The target is a multisensor hybrid histidine kinase: MQTKRILIIDDEETIQTVVQFGIKMAAGWEVFTASSGFEGIQAAQTAKPDAILLDVMMPDMDGIATFKELQSHSETEQIPVILLTAKAQTAEKRQFNDLGVSGVITKPFNSLDLPEQISRILHW

The starting antibody Fv, numbered sequentially along each chain, is: VH: QVQLVQSGAEVKKPGSSVKVSCKASGGFFSDSNIHWVRQAPGQGLEYLGYIIVLIEEANYNEKFKGRVTITADKSTSTAYMELSSLRSEDTAVYYCARSVSSVDNPLMDYWGQGTMVTVSS VL: DVVMTQSPLSLPVTLGQPASISCRSSQSLQTSNGINLLYWFQQRPGQSPRRLIYKASNRDSGVPDRFSGSGSGTDFTLKISRVEAEDVGVYYCMQAYKSPLTFGQGTKLEIK

Computed backbone of the complex, before any changes:
């Protein structure tokens, strides 16, 4: 059994808590949290997670800016990024493919399902 | 040169809707976020929300959620703000302002000229 | 919502004298990395707002060096070292720490 290490970057502490609990309960994986894009980049460099769940709508440094910055550093460019977004439509997917993210998870989500969703997106 | 040009002034009746446009020039629109801010006559600035143009996802001030819709059309480099169920209190100048999805986010570094919306019976 | 409180709301100043505007937030605007997400705007009569200061203390390009921003956490100040006639207008602080973005009430600077 492989324990995965997940970083959640989301400015809502409630979402951080729900994701931590759900992933731990469902799969026993480690979850690191960050409350902003700036904090998230530092956490990715330090924790070196197996994947990043990245919220799109954050007030100063949004998820698009954070993703671009993660790709600009050799230490973090290899870490797969899955965006968390309210947009679930097919046109939305085309736009995300152009960015180069590994996948998208639509809000709202069931945090107990996250390990399965992550594994399917990343082929784990 | 970055420029945001807004649609002209509008006079509306209570209960109707208004849609204000904000056209970007200078070749930056796809990487921009467009914010909407209003100012009632003689009053301060009030934030309505914004859109990340690249992914067409908007976020709204909860005070206006349900009445405000923010959209963007990449093909015309134009963002829109629609306010429904207008009241006299919505009489204001409506501004668009840009930011960029980047580490050095130049938050509201360029503003449109403003659009006066007057709501009167 | 983060409440932004400016003082004074009206600021008559003699030409060539300094001016100081206070902005206080109902919660800290400082990120874990020490960045203060506080912005200052100037609105001259009849014009759109113009950004002067970003991230508490950084002056925008083209803004005269007589303008300076300082402060951290919950307390911030905009200073004008020598007020000029062109400085007449309303000054707003804004926080970008938490949605929705919120502005102070504005400080009207006038030449007396």
């Amino acid at each position: 059994m492989q324990t995965k290490r997940i970083l959640i970057i989301d400015d809502e502490e409630t979402i951080q808590t729900v994701v931590q609990f759900g992933i731990k309960m469902a799969a026993g994986w480690e979850v690191f949290t960050a409350s902003s894009g700036f904090e998230g980049i530092q956490a990715a460099q330090t924790a070196k997670p197996d994947a990043i769940l990245l919220d799109v709508m954050m007030p100063d440094m949004d998820g698009i800016a954070t993703f671009k910055e993660l790709q600009s550093h050799s230490e973090t460019e290899q870490i797969p990024v899955i965006l968390l977004t309210a947009k679930a439509q097919t046109a939305e997917k085309r736009q995300f493919n152009d960015l180069g993210v590994s996948g998208v998870i639509t809000k709202p989500f069931n945090s107990l399902d996250l390990p399965e969703q992550i594994s399917r997106i990343l082929h784990w | 040169q970055v420029q945001l040009v807004q649609s002209g002034a509008e006079v509306k009746k209570p209960g109707s809707s208004v849609k204000v446009s904000c056209k970007a020039s200078g070749g930056f629109f796809s990487d921009s976020n467009i914010h909407w801010v209003r100012q009632a006559p003689g009053q301060g600035l009030e934030y309505l929300g914004y859109i990340i143009v690249l992914i067409e996802e908007a976020n709204y001030n909860e005070k206006f959620k349900g009445r405000v819709t923010i959209t963007a059309d990449k093909s015309t480099s134009t963002a829109y703000m629609e306010l429904s169920s207008l009241r006299s209190e919505d009489t204001a100048v409506y501004y668009c302002a840009r930011s960029v999805s980047s580490v050095d986010n130049p938050l509201m570094d360029y503003w449109g000229q403003g659009t006066m919306v007057t709501v009167s019976s | 919502d983060v409440v932004m409180t400016q003082s004074p709301l009206s600021l008559p100043v003699t030409l060539g004298q300094p001016a100081s505007i206070s902005c206080r937030s109902s919660q800290s605007l400082q990120t874990s990395n020490g960045i203060n997400l506080l912005y200052w705007f100037q609105q001259r009569p009849g014009q759109s707002p113009r950004r002067l200061i970003y991230k508490a203390s950084n002056r925008d390009s083209g803004v005269p060096d007589r303008f300076s921003g300082s402060g951290s956490g919950t307390d911030f100040t905009l200073k004008i070292s020598r007020v000029e006639a062109e400085d007449v207008g309303v000054y707003y602080c804004m926080q970008a720490y938490k949605s929705p973005l919120t502005f102070g009430q504005g400080t009207k600077l006038e030449i007396k």

All structures and outcomes here come from computational prediction, and none from an assay.

The first round changes L:Ala56 to Gly in CDR-L2 (H: and L: mark the binder's heavy and light chains; target residues have no prefix). The model says this strengthens the interface. Neither residue makes steady target contact, but L:Asn33 gains a hydrogen bond to the Phe38 backbone, L:Leu37 meets Phe38 and L:Ala96 meets Asp60, while H:Ser101 leaves Ile64. Glycine may let the neighbouring loops settle differently. This design becomes the incumbent.

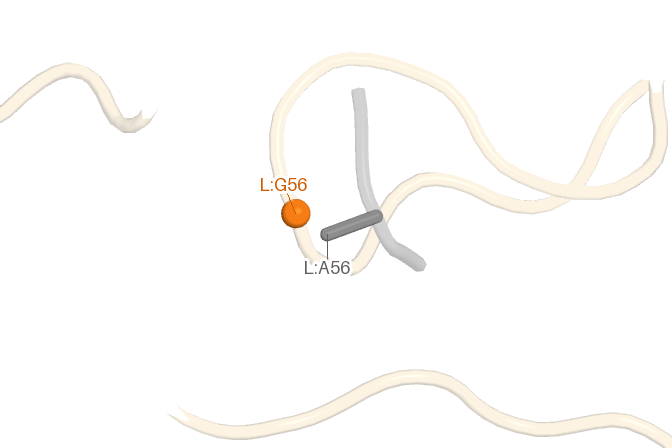
L:Ala56 to Gly, with the old residue gray and the new orange; target residues, blue in close-ups, are too distant to appear. These views use one predicted model apiece and draw its polar contacts as dashes; some don't hold up in repeat predictions, and the text doesn't count them.

When H:Val103 to Pro and L:Leu29 to Val are modelled together, the complex is stabilized, and both are kept. Proline lies against Met61 and Glu69 as valine did, and L:29 has no steady contact either way. Proline may stiffen CDR-H3, but the contacts do not explain the gain, and neither change can be credited alone.

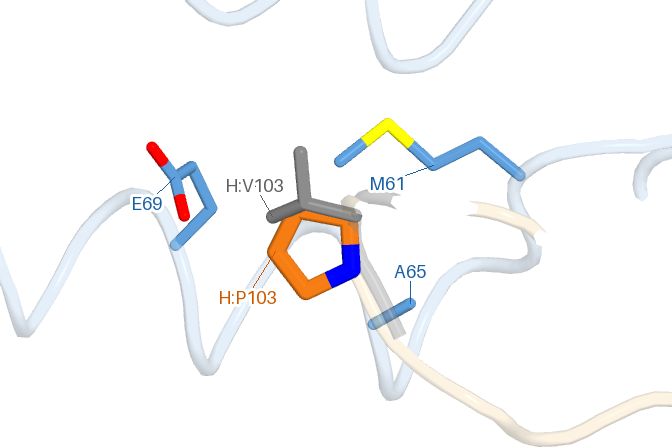
H:Val103 to Pro, with Met61, Ala65 and Glu69.

According to the prediction, L:Tyr97 to Arg makes the binder far worse at holding the target. The CDR-L3 tyrosine only grazes Ser35 and Pro59; arginine grazes Ser35, and L:Lys98 gains a salt bridge to Glu13. These shifts do not account for so large a loss. The incumbent stays.

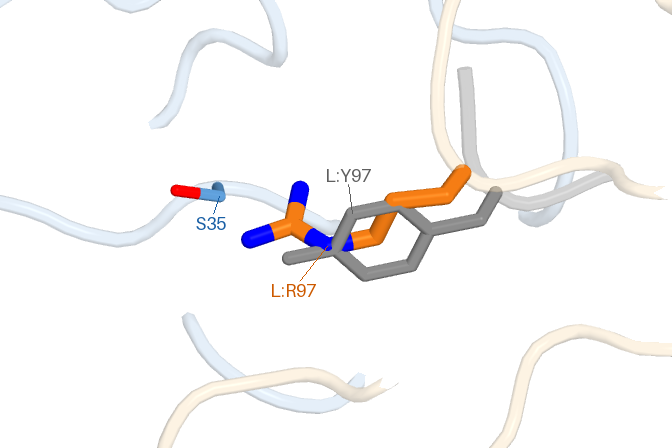
L:Tyr97 to Arg, with Ser35.

L:Thr31 to His seems to hurt predicted binding and is dropped. Threonine rests against Glu39, whereas histidine lies against Ser36. L:Ser32 also loses its packing and backbone hydrogen bond with Glu39, and L:Asn33 its bond to the Phe38 backbone. The larger ring probably displaces CDR-L1, and a new salt bridge from H:Asp31 to Lys68 does not compensate.

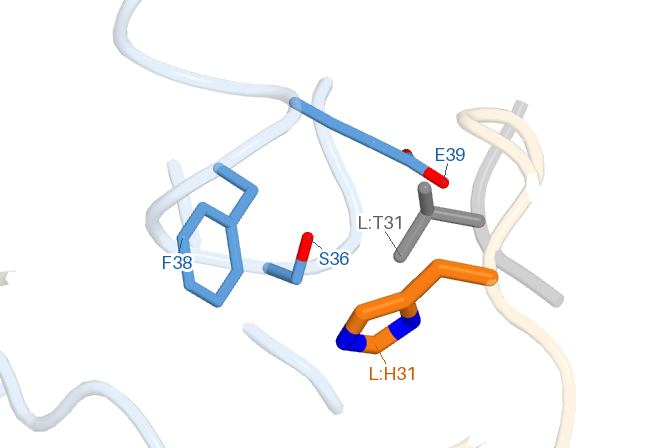
L:Thr31 to His, with Ser36, Phe38 and Glu39.

Modelling H:Asn33 to His with H:Ser101 to Tyr suggests far poorer binding, so neither is kept. In the incumbent, both small polar residues hydrogen-bond to Asp62, from CDR-H1 and CDR-H3 respectively. The variant cannot be placed reliably on the target, so its contacts are unknown. Aromatic rings may crowd the carboxylate, though either change could be responsible.

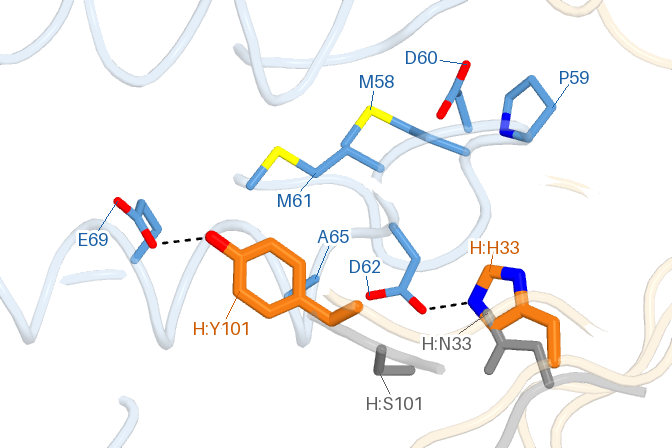
H:Asn33 to His and H:Ser101 to Tyr, with Met58 through Asp62, Ala65 and Glu69.

H:Phe28 to Thr with H:Pro106 to Thr makes predicted binding stronger, and the pair joins the incumbent. Neither position, in CDR-H1 and CDR-H3 respectively, contacts the target steadily before or after. An effect on loop shape is plausible, but the contacts offer no explanation.

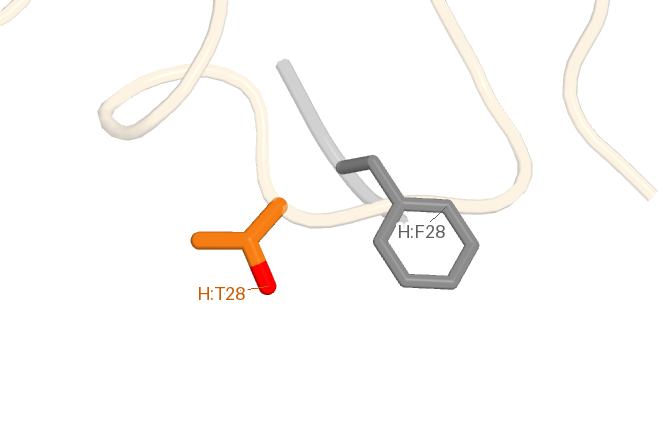
H:Phe28 to Thr, with no target residue close enough to draw.

The model says H:Asn59 to Trp with L:Leu37 to Tyr weakens the interface, and the incumbent stands. Tryptophan, like asparagine, only brushes Met57. Tyrosine keeps leucine's contact with Asp60 but loses Phe38. L:Lys55 trades Phe38 for a salt bridge to Asp60, L:Asn33 loses its bond to the Phe38 backbone, and L:Ser32 its packing against Glu39. Looser packing around Phe38 is a possible cause, although the changes are not separated.

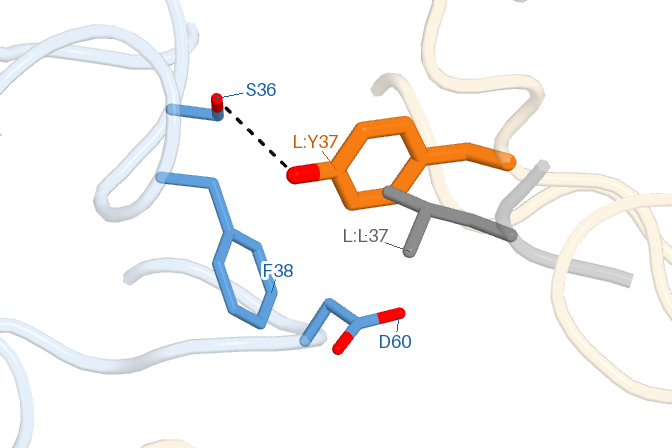
L:Leu37 to Tyr, with Ser36, Phe38 and Asp60.

When L:Leu101 to Thr is modelled, the complex is about as stable as before. Both side chains sit in CDR-L3 at the edge of Pro59, which may explain the tolerance. L:Tyr97 gains contact with Ser36 and Glu39, including a hydrogen bond to the latter, without clear benefit. The incumbent keeps leucine.

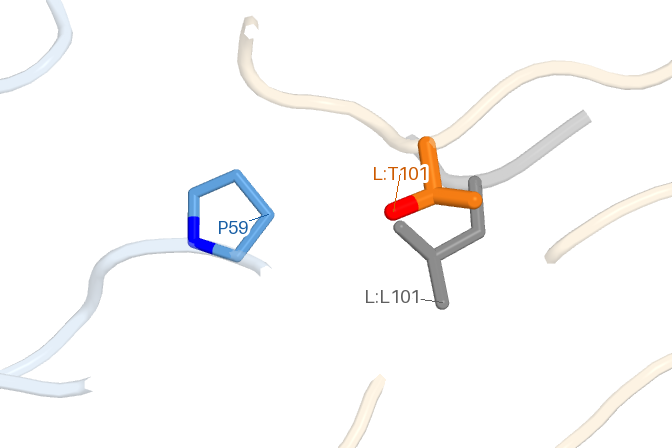
L:Leu101 to Thr, with Pro59.

According to the prediction, L:Tyr97 to Arg, now tried on the updated incumbent, makes the binder far worse at holding the target. Tyrosine skims Pro59, arginine skims Ser35 and Pro59, and L:Leu101 settles against Pro59. The contacts again explain little; the repeated loss suggests that the aromatic ring supports the binder's own loops. Tyrosine stays.

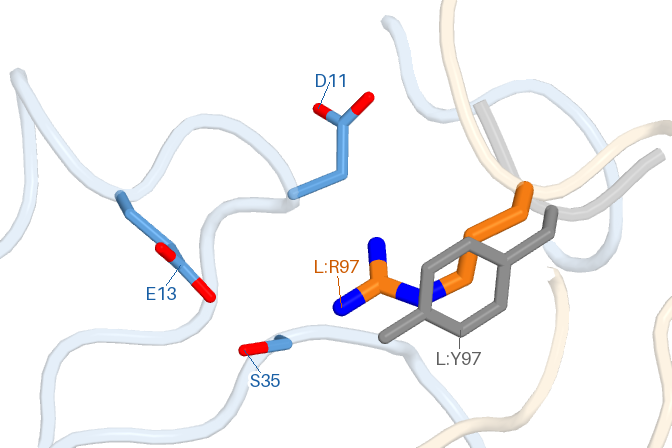
L:Tyr97 to Arg, with Asp11, Glu13 and Ser35.

H:Leu107 to Pro seems to hurt modelled binding severely and is discarded. Leucine packs against Asp60, which proline scarcely reaches. H:Ser101 loses its Ile64 contact and its backbone hydrogen bond to Lys68, although H:Pro103 picks up Met61. Proline restricts the backbone and lacks an amide hydrogen, so it probably distorts this part of CDR-H3.

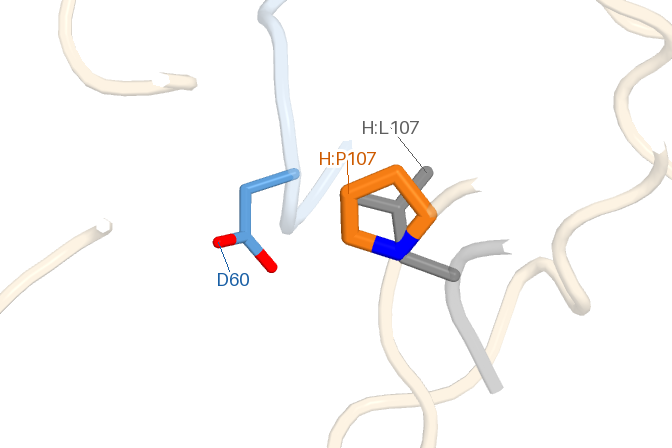
H:Leu107 to Pro, with Asp60.

Modelling H:Tyr50 to Phe with H:Leu54 to Lys, both in CDR-H2, suggests poorer binding. Phenylalanine keeps Met57 and adds Pro59 but lacks the hydroxyl to bond with the Met58 backbone. Lysine replaces leucine's nonpolar packing against Ile64 and Leu99 with glancing contacts to Ile64, Lys68 and Gln95. Among other shifts, H:Ser101 and L:Ser32 lose backbone hydrogen bonds while L:Ser99 gains a bond to Asp11. Either change could be costly, and neither is kept.

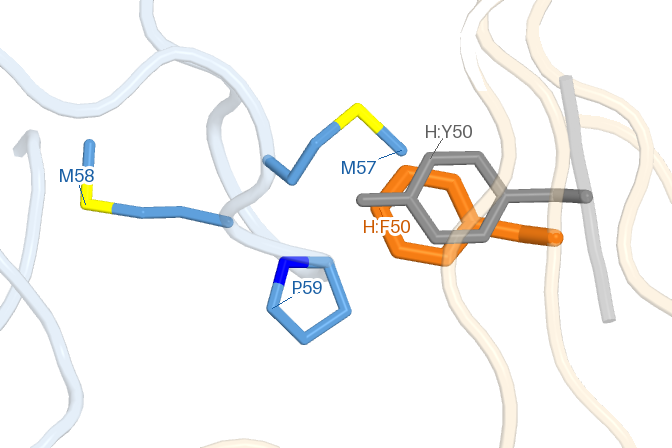
H:Tyr50 to Phe, with Met57, Met58 and Pro59.

H:Asn105 to Gly with L:Val29 to Leu makes predicted binding weaker, leaving the incumbent in place. H:Asn105 bonds to the Asp60 backbone in the starting design, but by now neither position has a steady target contact, with or without the changes. Glycine may loosen CDR-H3, though the contacts cannot show this.

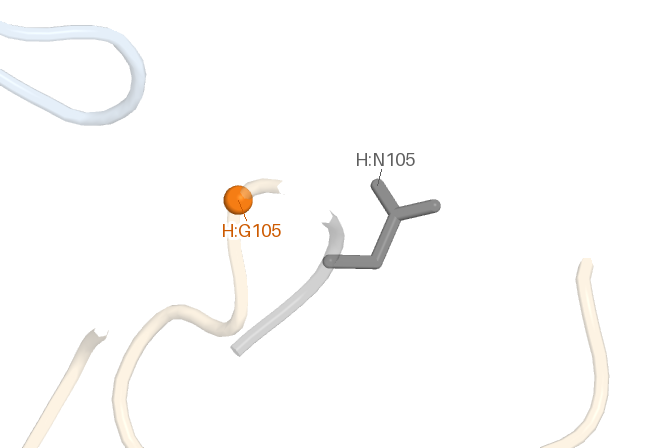
H:Asn105 to Gly, with no target residue close enough to draw.

The model says H:Ser32 to Leu with L:Val29 to Leu leaves the interface about as strong as before, and the pair is not adopted. None of the old or new residues engages the target steadily. Since L:Leu29 is tolerated here, H:Gly105 is the likelier cause of the previous loss, unless H:Leu32 masks a cost.

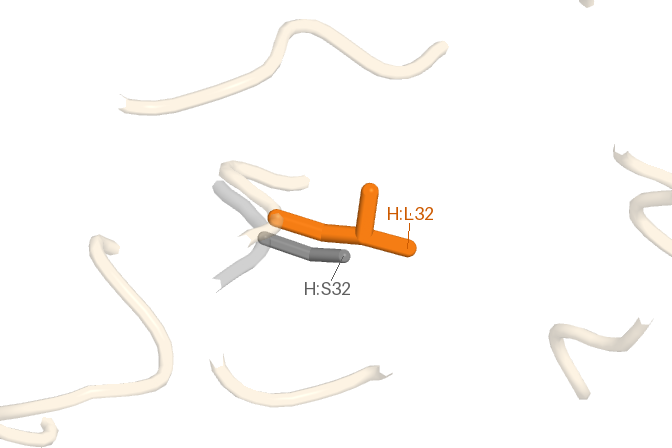
H:Ser32 to Leu, with no target residue in range.

When H:Ile55 to Asn and L:Tyr97 to Asn are modelled, the complex is greatly destabilized, and both are rejected. H:Ile55 lies against the hydrophobic Val56 and Phe96. Asparagine keeps Phe96, meets Glu92 and hydrogen-bonds to Thr85, but loses Val56. L:Asn97 brushes Pro59 as tyrosine did. An amide may suit the hydrophobic patch poorly, yet the earlier results at L:97 suggest that losing tyrosine could suffice.

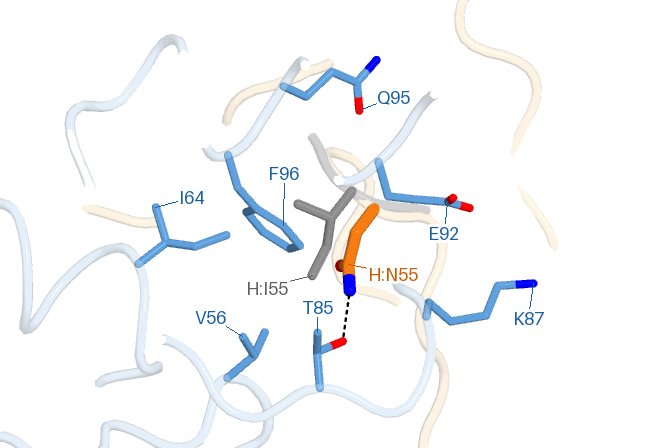
H:Ile55 to Asn, with neighbours including Val56, Thr85, Glu92 and Phe96.

According to the prediction, H:Glu57 to Asp with L:Ile35 to Val makes the binder far worse at holding the target. Aspartate still touches Met57 and Lys87 but loses glutamate's packing and hydrogen bonds at Thr85 and the Ala86 backbone. Valine loses isoleucine's contact with Phe38. Each side chain is a carbon smaller and apparently falls short of its partners. The incumbent is retained.

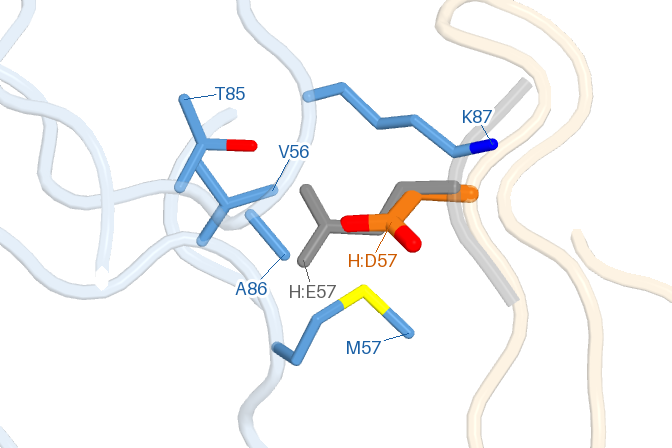
H:Glu57 to Asp, with Val56, Met57, Thr85, Ala86 and Lys87.

H:Glu57 to Asp with L:Ser32 to Thr seems to hurt predicted binding and is not carried forward. Aspartate again loses Thr85 and Ala86, while threonine preserves serine's packing and hydrogen bonds with Glu39. This points to the shortened acid, and suggests that L:Val35 adds to the larger loss in the previous round, although no change is isolated.

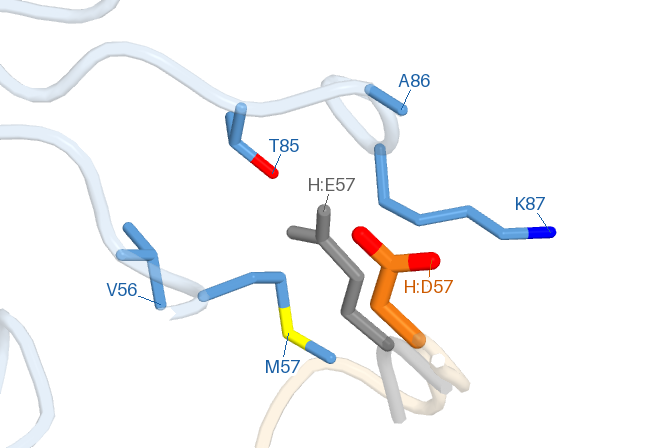
H:Glu57 to Asp, beside Val56, Met57 and Thr85 through Lys87.

The best design carries L:Ala56 to Gly, H:Val103 to Pro, L:Leu29 to Val, H:Phe28 to Thr and H:Pro106 to Thr, and is predicted to bind far better than the start, with a confidently modelled interface. Its sequence is: VH: QVQLVQSGAEVKKPGSSVKVSCKASGGTFSDSNIHWVRQAPGQGLEYLGYIIVLIEEANYNEKFKGRVTITADKSTSTAYMELSSLRSEDTAVYYCARSVSSPDNTLMDYWGQGTMVTVSS VL: DVVMTQSPLSLPVTLGQPASISCRSSQSVQTSNGINLLYWFQQRPGQSPRRLIYKGSNRDSGVPDRFSGSGSGTDFTLKISRVEAEDVGVYYCMQAYKSPLTFGQGTKLEIK

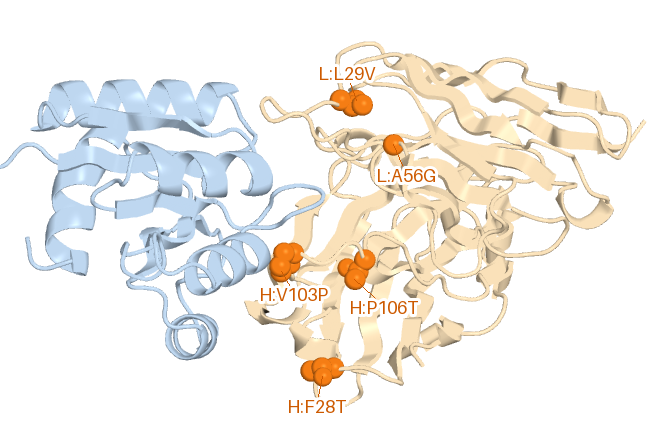
The final complex, with the target pale blue, the binder pale orange and side chains that differ from the start as orange spheres.

Against this target, the predictions favor a CDR-H2 with aliphatic side chains at H:52, H:54 and H:55, covering Val56, Met57, Ile64, Phe96 and Leu99. Beside them, H:Tyr50 supplies a hydroxyl for the Met58 backbone, and H:Glu57 has the length to reach Thr85 and Ala86. Small polar residues at H:33 and H:101 bond to Asp62, while H:Leu107, L:Leu37 and L:Tyr39 surround Asp60. In CDR-L1, compact polar residues at L:31 to L:33 suit Glu39 and Gln42, and L:Ile35 and L:Leu37 cover Phe38. L:Tyr97 is worth keeping despite its marginal contact.

The predicted gains come from loop changes that leave these anchors in place, mostly at positions without steady target contact. The predictions disfavor proline at H:107, histidine at L:31 and arginine at L:97. With less certainty, because the changes come in pairs, they also disfavor bulky rings around Asp62 or at L:37, polar residues on the hydrophobic patch, glycine at H:105, and shorter side chains at H:57 and L:35.